This site on a KTSC domain-containing protein poses a mixed chemical problem. Helix, strand and loop residues present hydrophobic side chains, charged groups and bare backbone close together, and a binder has to cover the greasy parts while compensating any polar groups it takes out of water.

The target sequence is: MNPIDLVVTVCALLSPATCEEQHLVFNYAGSPTQCAMAAPPYIAQWVGDHPKWQAVRWRCEYPHPNDKA

The binder is a nanobody (VHH), which starts as: QVQLQESGGGLVQPGGSLRLSCAASGFTFNLVKMSWVRQAPGEGREWVSSIIWSDGKAYYDDSVKGRFTIARDNVKNTLYLLMDSLKSDDTAVYYCTTTVPNGARKDYDPVWGQGTQVTVSS

Computed backbone of the complex, before any changes:
Amino acid sequence: MNPIDLVVTVCALLSPATCEEQHLVFNYAGSPTQCAMAAPPYIAQWVGDHPKWQAVRWRCEYPHPNDKA
Amino acid sequence: QVQLQESGGGLVQPGGSLRLSCAASGFTFNLVKMSWVRQAPGEGREWVSSIIWSDGKAYYDDSVKGRFTIARDNVKNTLYLLMDSLKSDDTAVYYCTTTVPNGARKDYDPVWGQGTQVTVSS
């Protein structure tokens, strides 16, 4: 298995121009497209722990260009 | 497009109760969290409560804990705020808000309702 990086852009609920990227890195057997389709439960967990923040967008990507990681 | 429509506001005496509703319509995909935010005249917006759509876990600002209850109906795509023991400090416009998918160029856009007025007259 290779690590995958679920990158979630989150913005402050009351200051919508204030945004950060949150990186949720885990081992995943599927493609980035499959990761992006399966992401909502993981995102929901993060936004539940951070009630004053909202998820705006996400993507999944490989964290490294090859196996050198 | 996704639209949010609040209802249930009104004039109520201190100690009274109201139930606010927020109906979500349009194409909704992967709702994550919905929130209530309020704004009193001349003040900034204040977060009130949030609910995680998938499991119903609720969060509250300290000023409303024990008095307000957030709930959702995921069959009707409707968010509720049950407000008990209302005080004059609760007077505000109440908005519901969420983020929803918006086409291939954006994953989610923020969506806000027009708000519903709650007035607690002493």
């Amino acid at each position: 298995m290779n690590p995958i990086d679920l990158v979630v852009t989150v913005c402050a609920l009351l200051s919508p121009a204030t945004c950060e990227e949150q990186h949720l890195v885990f081992n995943y057997a599927g493609s980035p497209t499959q990761c992006a389709m399966a992401a909502p439960p993981y995102i929901a967990q993060w936004v539940g722990d951070h009630p004053k923040w909202q998820a705006v967008r996400w993507r999944c990507e490989y964290p490294h260009p090859n196996d050198k990681a | 497009q996704v639209q949010l429509q609040e209802s249930g506001g009104g004039l109520v005496q201190p100690g009274g109760s109201l139930r606010l509703s927020c109906a979500a319509s349009g194409f909704t995909f992967n709702l994550v969290k919905m929130s209530w935010v309020r704004q009193a005249p001349g003040e900034g917006r204040e977060w009130v409560s949030s609910i995680i759509w998938s499991d119903g876990k609720a969060y509250y600002d300290d000023s409303v804990k024990g008095r307000f209850t957030i709930a959702r109906d995921n069959v009707k795509n409707t968010l509720y705020l049950l407000m008990d023991s209302l005080k004059s400090d609760d007077t505000a416009v109440y908005y519901c808000t969420t983020t929803v998918p918006n086409g291939a160029r954006k994953d989610y856009d923020p969506v806000w309702g027009q708000g519903t007025q709650v007035t607690v007259s002493s």

All structures and binding outcomes here are computed predictions rather than measurements. Residues are numbered sequentially along each chain, without an antibody numbering scheme. Every replacement is in the binder, and each trial is built on and compared with the best design so far.

## Trial 1: D107W/Y108L

With D107W/Y108L in CDR3, predicted binding is unchanged. Trp107 lies against target Arg57 as the aspartate did. Leu108 keeps the tyrosine's backbone hydrogen bond to target Val56 and its packing on Val56 and Trp58, suggesting that another hydrophobic side chain can serve here. Framework Arg45 gains a hydrogen bond to the backbone of target Leu14, but the starting design stays.

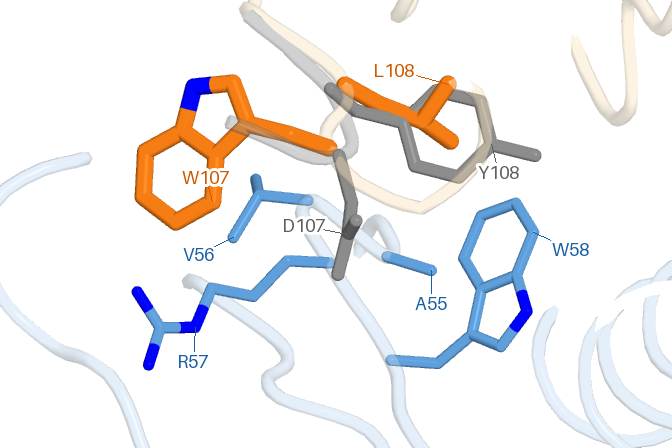
D107W/Y108L near target Val56, Arg57 and Trp58, with old side chains gray, new ones orange and target residues blue. Here and below, any dashes link polar atoms that lie close in one sampled model; the discussion ignores those that don't recur across predictions.

## Trial 2: S35R

S35R in CDR1 is predicted to be harmful and is dropped. Ser35 only grazes target Leu13, and the arginine variant has no reliable pose. A long, charged side chain may not fit in the space a serine occupies.

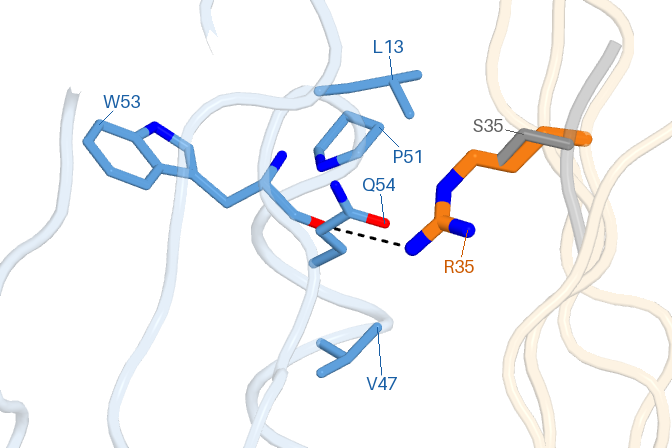
S35R with target Leu13, Val47, Pro51, Trp53 and Gln54.

## Trial 3: D107G

D107G is predicted to be harmless, but brings no gain and is not kept. Asp107 rests on target Arg57, whereas glycine only brushes Val56 through Trp58. That side-chain contact appears dispensable.

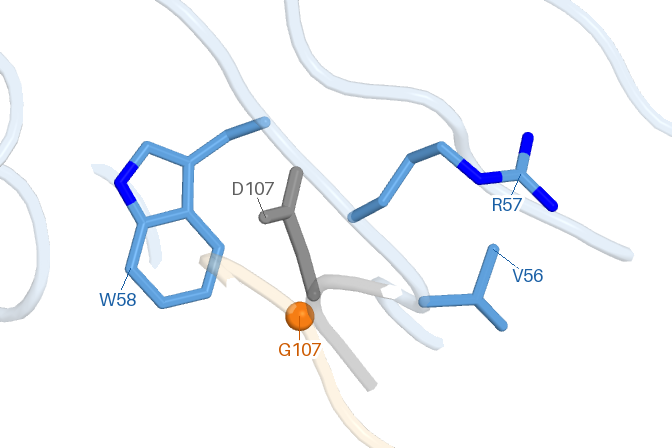
D107G beside target Val56, Arg57 and Trp58.

## Trial 4: K33E/Y108P

K33E/Y108P ranks worse and is discarded. In CDR1, Lys33 lies on target Val47 and hydrogen-bonds to the backbone of His50, Pro51 and Trp53, while binder Tyr108 pairs its backbone with target Val56. The variant cannot be placed with confidence. Glutamate cannot donate to carbonyls as lysine does, and proline lacks a backbone NH, so either replacement could be responsible.

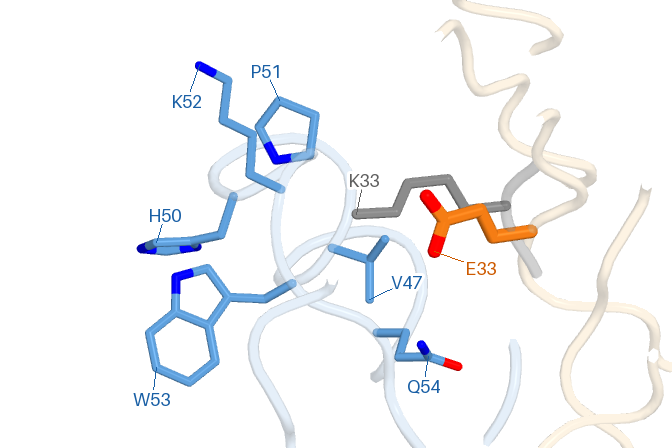
K33E with target Val47, His50, Pro51 and Trp53.

## Trial 5: I52R/D107T

The modelled interface improves with I52R/D107T, and both replacements are carried forward. In CDR2, Arg52 keeps the isoleucine's contact with target Gly48 and adds a salt bridge to Asp49 on the helix. Thr107 only skims the target strand around Arg57. The new charge pair is a plausible cause, although this trial does not isolate it.

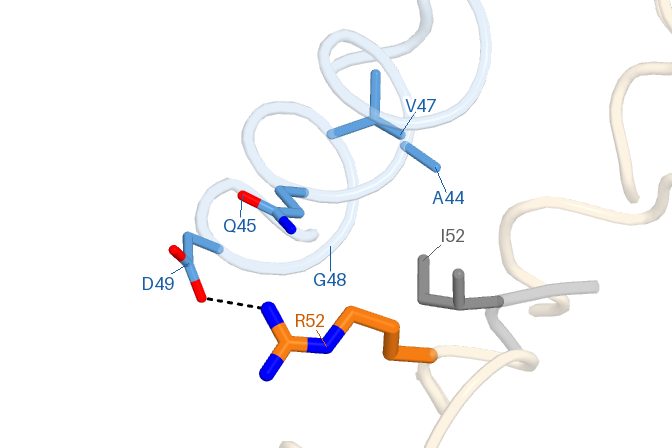
I52R beside target Gly48 and Asp49.

## Trial 6: K106P

K106P in CDR3 ranks about the same, so Lys106 stays. Proline retains the packing and backbone hydrogen bond with target Trp58 but loses the lysine's contact with Ala36. The bond presumably uses the binder's carbonyl, which proline can still offer.

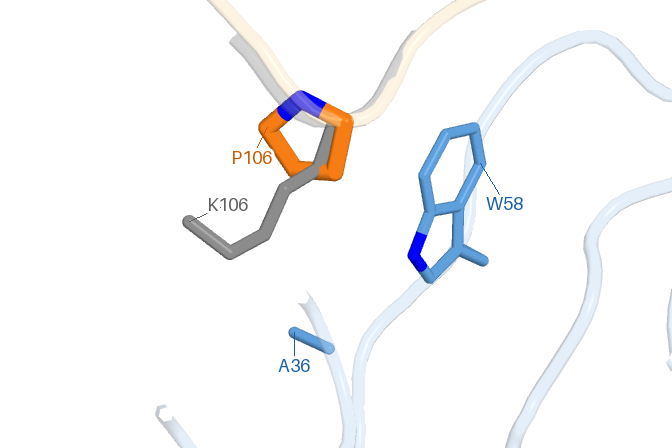
K106P with target Ala36 and Trp58.

## Trial 7: S35R

Predicted binding is sharply reduced when S35R is made in the design carrying Arg52 and Thr107. The serine's light touch on target Leu13 again gives way to an uncertain pose, and serine is retained. A loss in both backgrounds suggests that this position cannot accommodate arginine's bulk or charge.

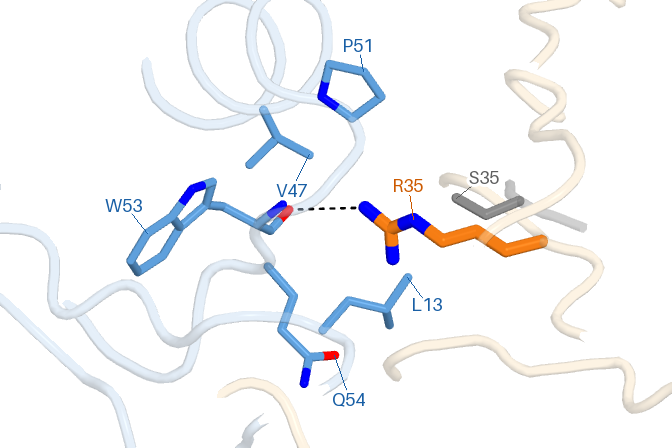
S35R near target Leu13, Pro51 and Trp53.

## Trial 8: K106L

K106L leaves predicted binding unchanged and is not adopted. Like lysine, leucine contacts target Ala36 and Trp58 and holds the backbone bond to Trp58, although binder Tyr59 loses its packing on target Gly48. As with proline, removing the charge at 106 seems to cost nothing.

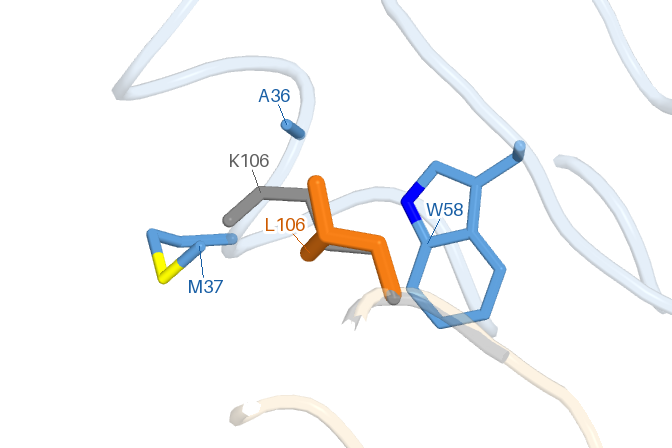
K106L beside target Ala36, Met37 and Trp58.

## Trial 9: Y108F

Y108F is predicted to be harmless, and tyrosine remains. Both rings sit against target Ile43, Ala55, Val56 and Trp58, with the same backbone bond to Val56, so the hydroxyl appears to add little. Binder Tyr59 again stops packing on target Gly48.

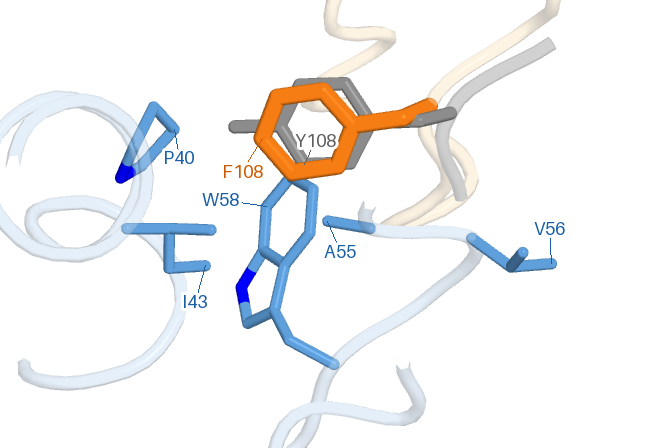
Y108F among target Ile43, Ala55, Val56 and Trp58.

## Trial 10: K106P/T107R

The modelled interface holds steady with K106P/T107R, and neither replacement is kept. Pro106 again preserves the contacts with target Trp58 and gives up Ala36. Arg107 lies along target Arg57, which threonine hardly reached. The extra contact brings no evident benefit, and the like charges no evident penalty.

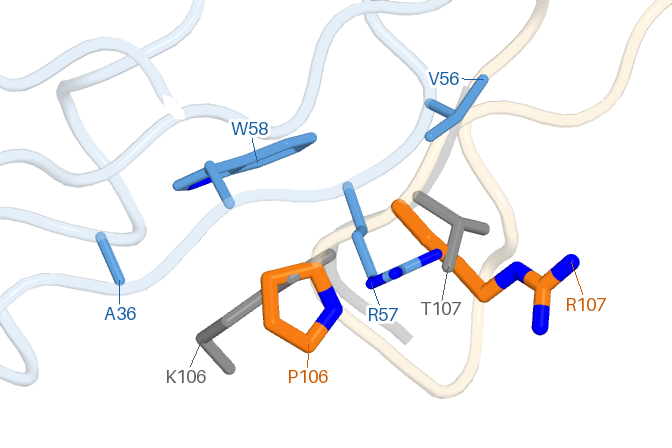
K106P/T107R with target Ala36, Arg57 and Trp58.

## Trial 11: G103L

G103L in CDR3 is predicted to boost binding and joins the best design so far. Glycine makes only glancing contact with target Trp58, whereas leucine settles against both Pro40 and Trp58. This lone replacement probably helps by burying nonpolar surface between the target's helix and strand.

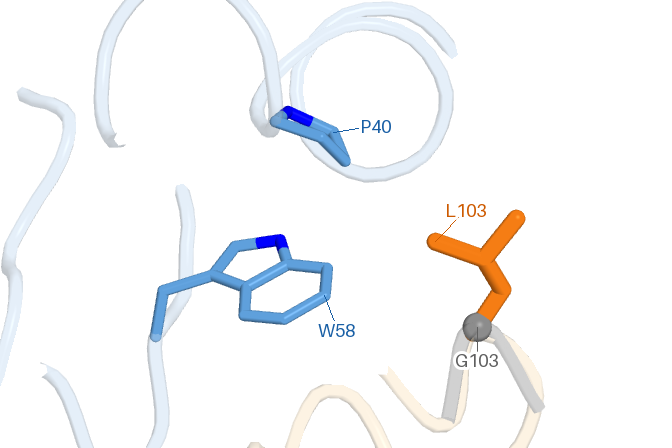
G103L beside target Pro40 and Trp58.

## Trial 12: Y59W

Y59W in CDR2 ranks level with the best design so far and is set aside. Tyr59 here hydrogen-bonds to target Asp49 and the Gly48 backbone, and packs against Gly48, Asp49 and Pro51. Tryptophan keeps the packing without the bonds, so either they matter little or the larger ring compensates.

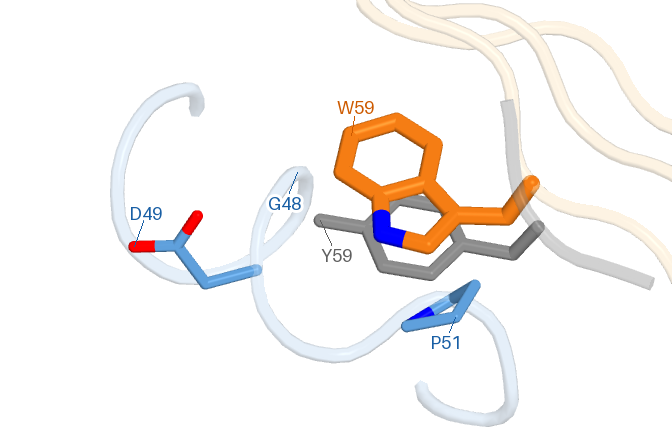
Y59W with target Gly48, Asp49 and Pro51.

## Trial 13: Y59F/Y108N

The modelled interface deteriorates with Y59F/Y108N, and both tyrosines stay. Phe59 loses the hydrogen bonds and touches only target Pro51. Asn108 keeps the backbone bond to target Val56 and the contact with Ala55, adding a bond to the Ala55 backbone, but no longer packs against Ile43, Val56 or Trp58. Lost packing is a likely cause, though the two positions' shares cannot be separated.

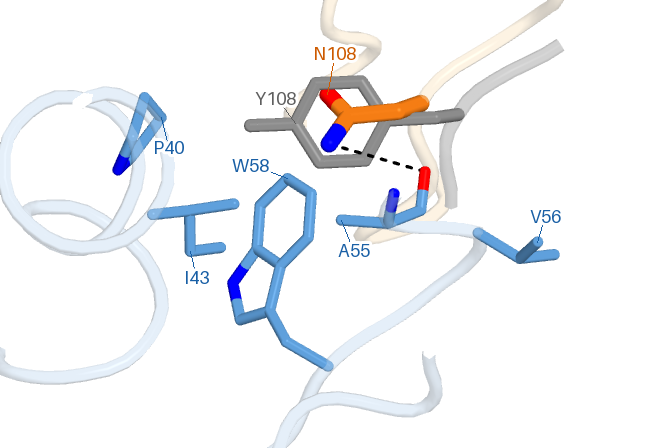
Y108N among target Ile43, Ala55, Val56 and Trp58.

## Trial 14: K33W

K33W is predicted to diminish binding and is rejected. Tryptophan still meets target Val47 but forms none of the lysine's bonds to the backbone of His50, Pro51 and Trp53. Binder Trp47 replaces Arg45 against target Leu14, and binder Tyr59 loses its packing on target Gly48 and its bond to Asp49. Hydrophobic bulk seems a poor substitute for an ammonium group among backbone carbonyls.

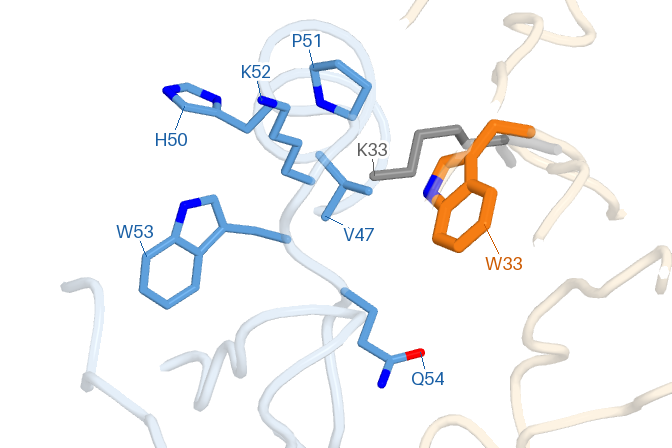
K33W near target Val47, His50, Pro51 and Trp53.

## Trial 15: S50G/R52E

Predicted binding is unchanged by S50G/R52E in CDR2, and the pair is not kept. Gly50 gives up the serine's faint contact with target Pro51. Glu52 still rests on target Gly48, but Asp49 loses both this salt bridge and its bond from binder Tyr59. The contacts do not explain why the charge reversal is tolerated, and the result cautions against treating the Arg52 bridge as essential.

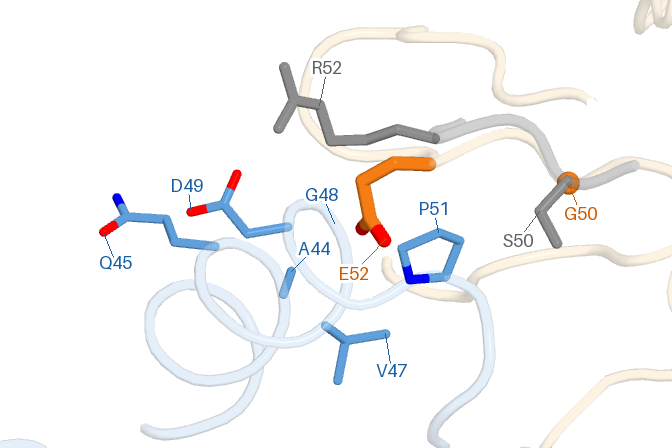
S50G/R52E with target Gly48, Asp49 and Pro51.

## Trial 16: S50V/T107M

S50V/T107M ranks about the same and is not carried forward. Val50 meets target Pro51 more fully than serine, and Met107 lies on target Arg57, as Thr107 now does. Binder Trp47 gains contact with target Leu13, and binder Pro101 with target Pro40 and Trp58. Losses may offset this, as binder Val37 and Arg45 leave target Leu14 and binder Tyr59 stops packing on target Gly48.

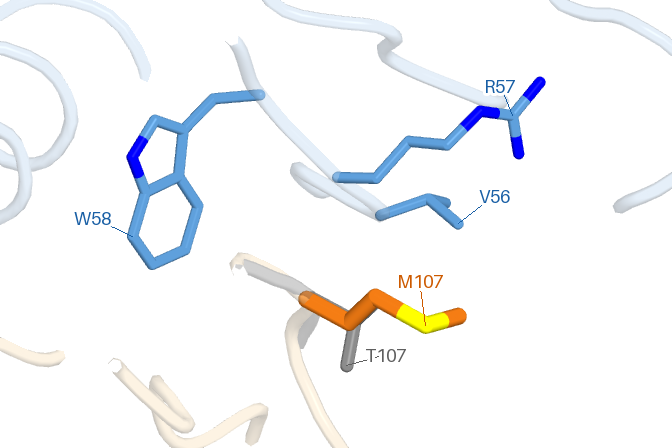
T107M beside target Val56, Arg57 and Trp58.

## Trial 17: Y108F

Y108F, now alongside Leu103, is again predicted to be harmless. Phenylalanine preserves the tyrosine's packing and backbone bond, and both it and binder Pro101 gain contact with target Pro40. These additions bring no clear advantage, so Tyr108 stays.

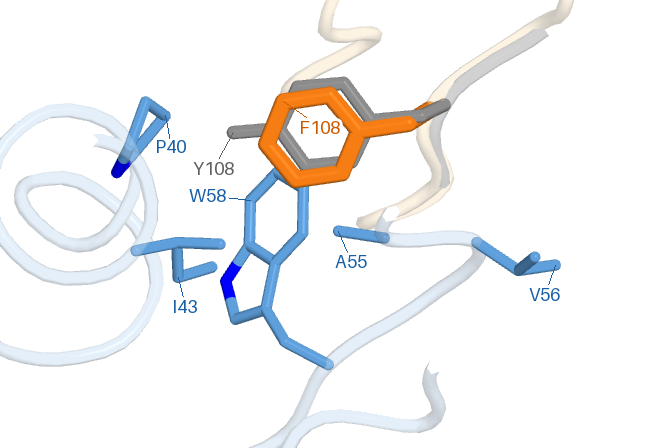
Y108F with target Pro40, Ile43, Val56 and Trp58.

## Trial 18: T98S/T107E

T98S/T107E in CDR3 is predicted to be helpful, and both replacements are kept. Neither residue at 98 makes lasting contact with the target, and Glu107 lies on target Arg57 as threonine did. Binder Pro101 gains packing on target Pro40 and Trp58, while binder Tyr59 loses it on target Gly48. Glutamate may be attracted to Arg57, though no salt bridge appears, or Ser98 may let the loop settle differently. Neither can be credited alone.

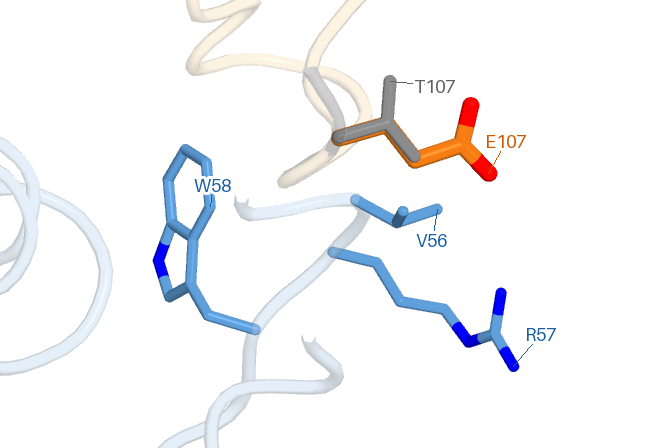
T107E near target Val56, Arg57 and Trp58.

## What this target wants

The best design overall carries I52R/T98S/G103L/D107E relative to the start and ranks far better than it, with a confidently predicted interface.

Its sequence is: QVQLQESGGGLVQPGGSLRLSCAASGFTFNLVKMSWVRQAPGEGREWVSSIRWSDGKAYYDDSVKGRFTIARDNVKNTLYLLMDSLKSDDTAVYYCTSTVPNLARKEYDPVWGQGTQVTVSS

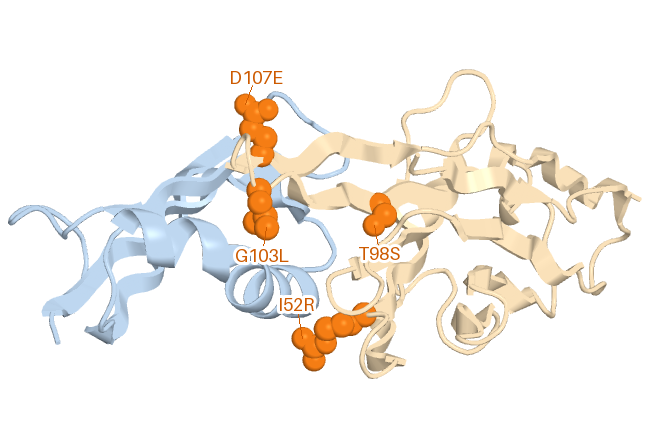
The whole final complex, with the target pale blue, the binder pale orange and side chains that differ from the start as orange spheres.

The predictions favor a CDR3 that pairs its backbone with the target strand, position 106 with Trp58 and 108 with Val56, and covers the neighboring hydrophobic surface. Binder Leu103, the only replacement predicted to help on its own, ends up against target Met37, Pro40 and Trp58, with binder Pro101 alongside. Position 108 suits tyrosine or phenylalanine, and leucine is tolerated in a paired replacement. Side chains at 106 and 107 can vary widely, although the best design has glutamate at 107.

Outside CDR3, the predictions favor Lys33 as a donor to the target backbone at His50, Pro51 and Trp53, and tyrosine or tryptophan at 59 over target Asp49 and Pro51. Binder Arg52 and Lys57 form salt bridges with target Asp49, though a positive charge at 52 does not appear to be required. The framework also takes part, with Val37 and Arg45 on target Leu14 and Trp47 on target Pro51 and Lys52, but these positions remain untested.

The clearest things to avoid are arginine in place of the small Ser35 and tryptophan in place of Lys33. On the weaker evidence of paired replacements, the predictions also disfavor glutamate at 33, phenylalanine at 59, and proline or asparagine at 108.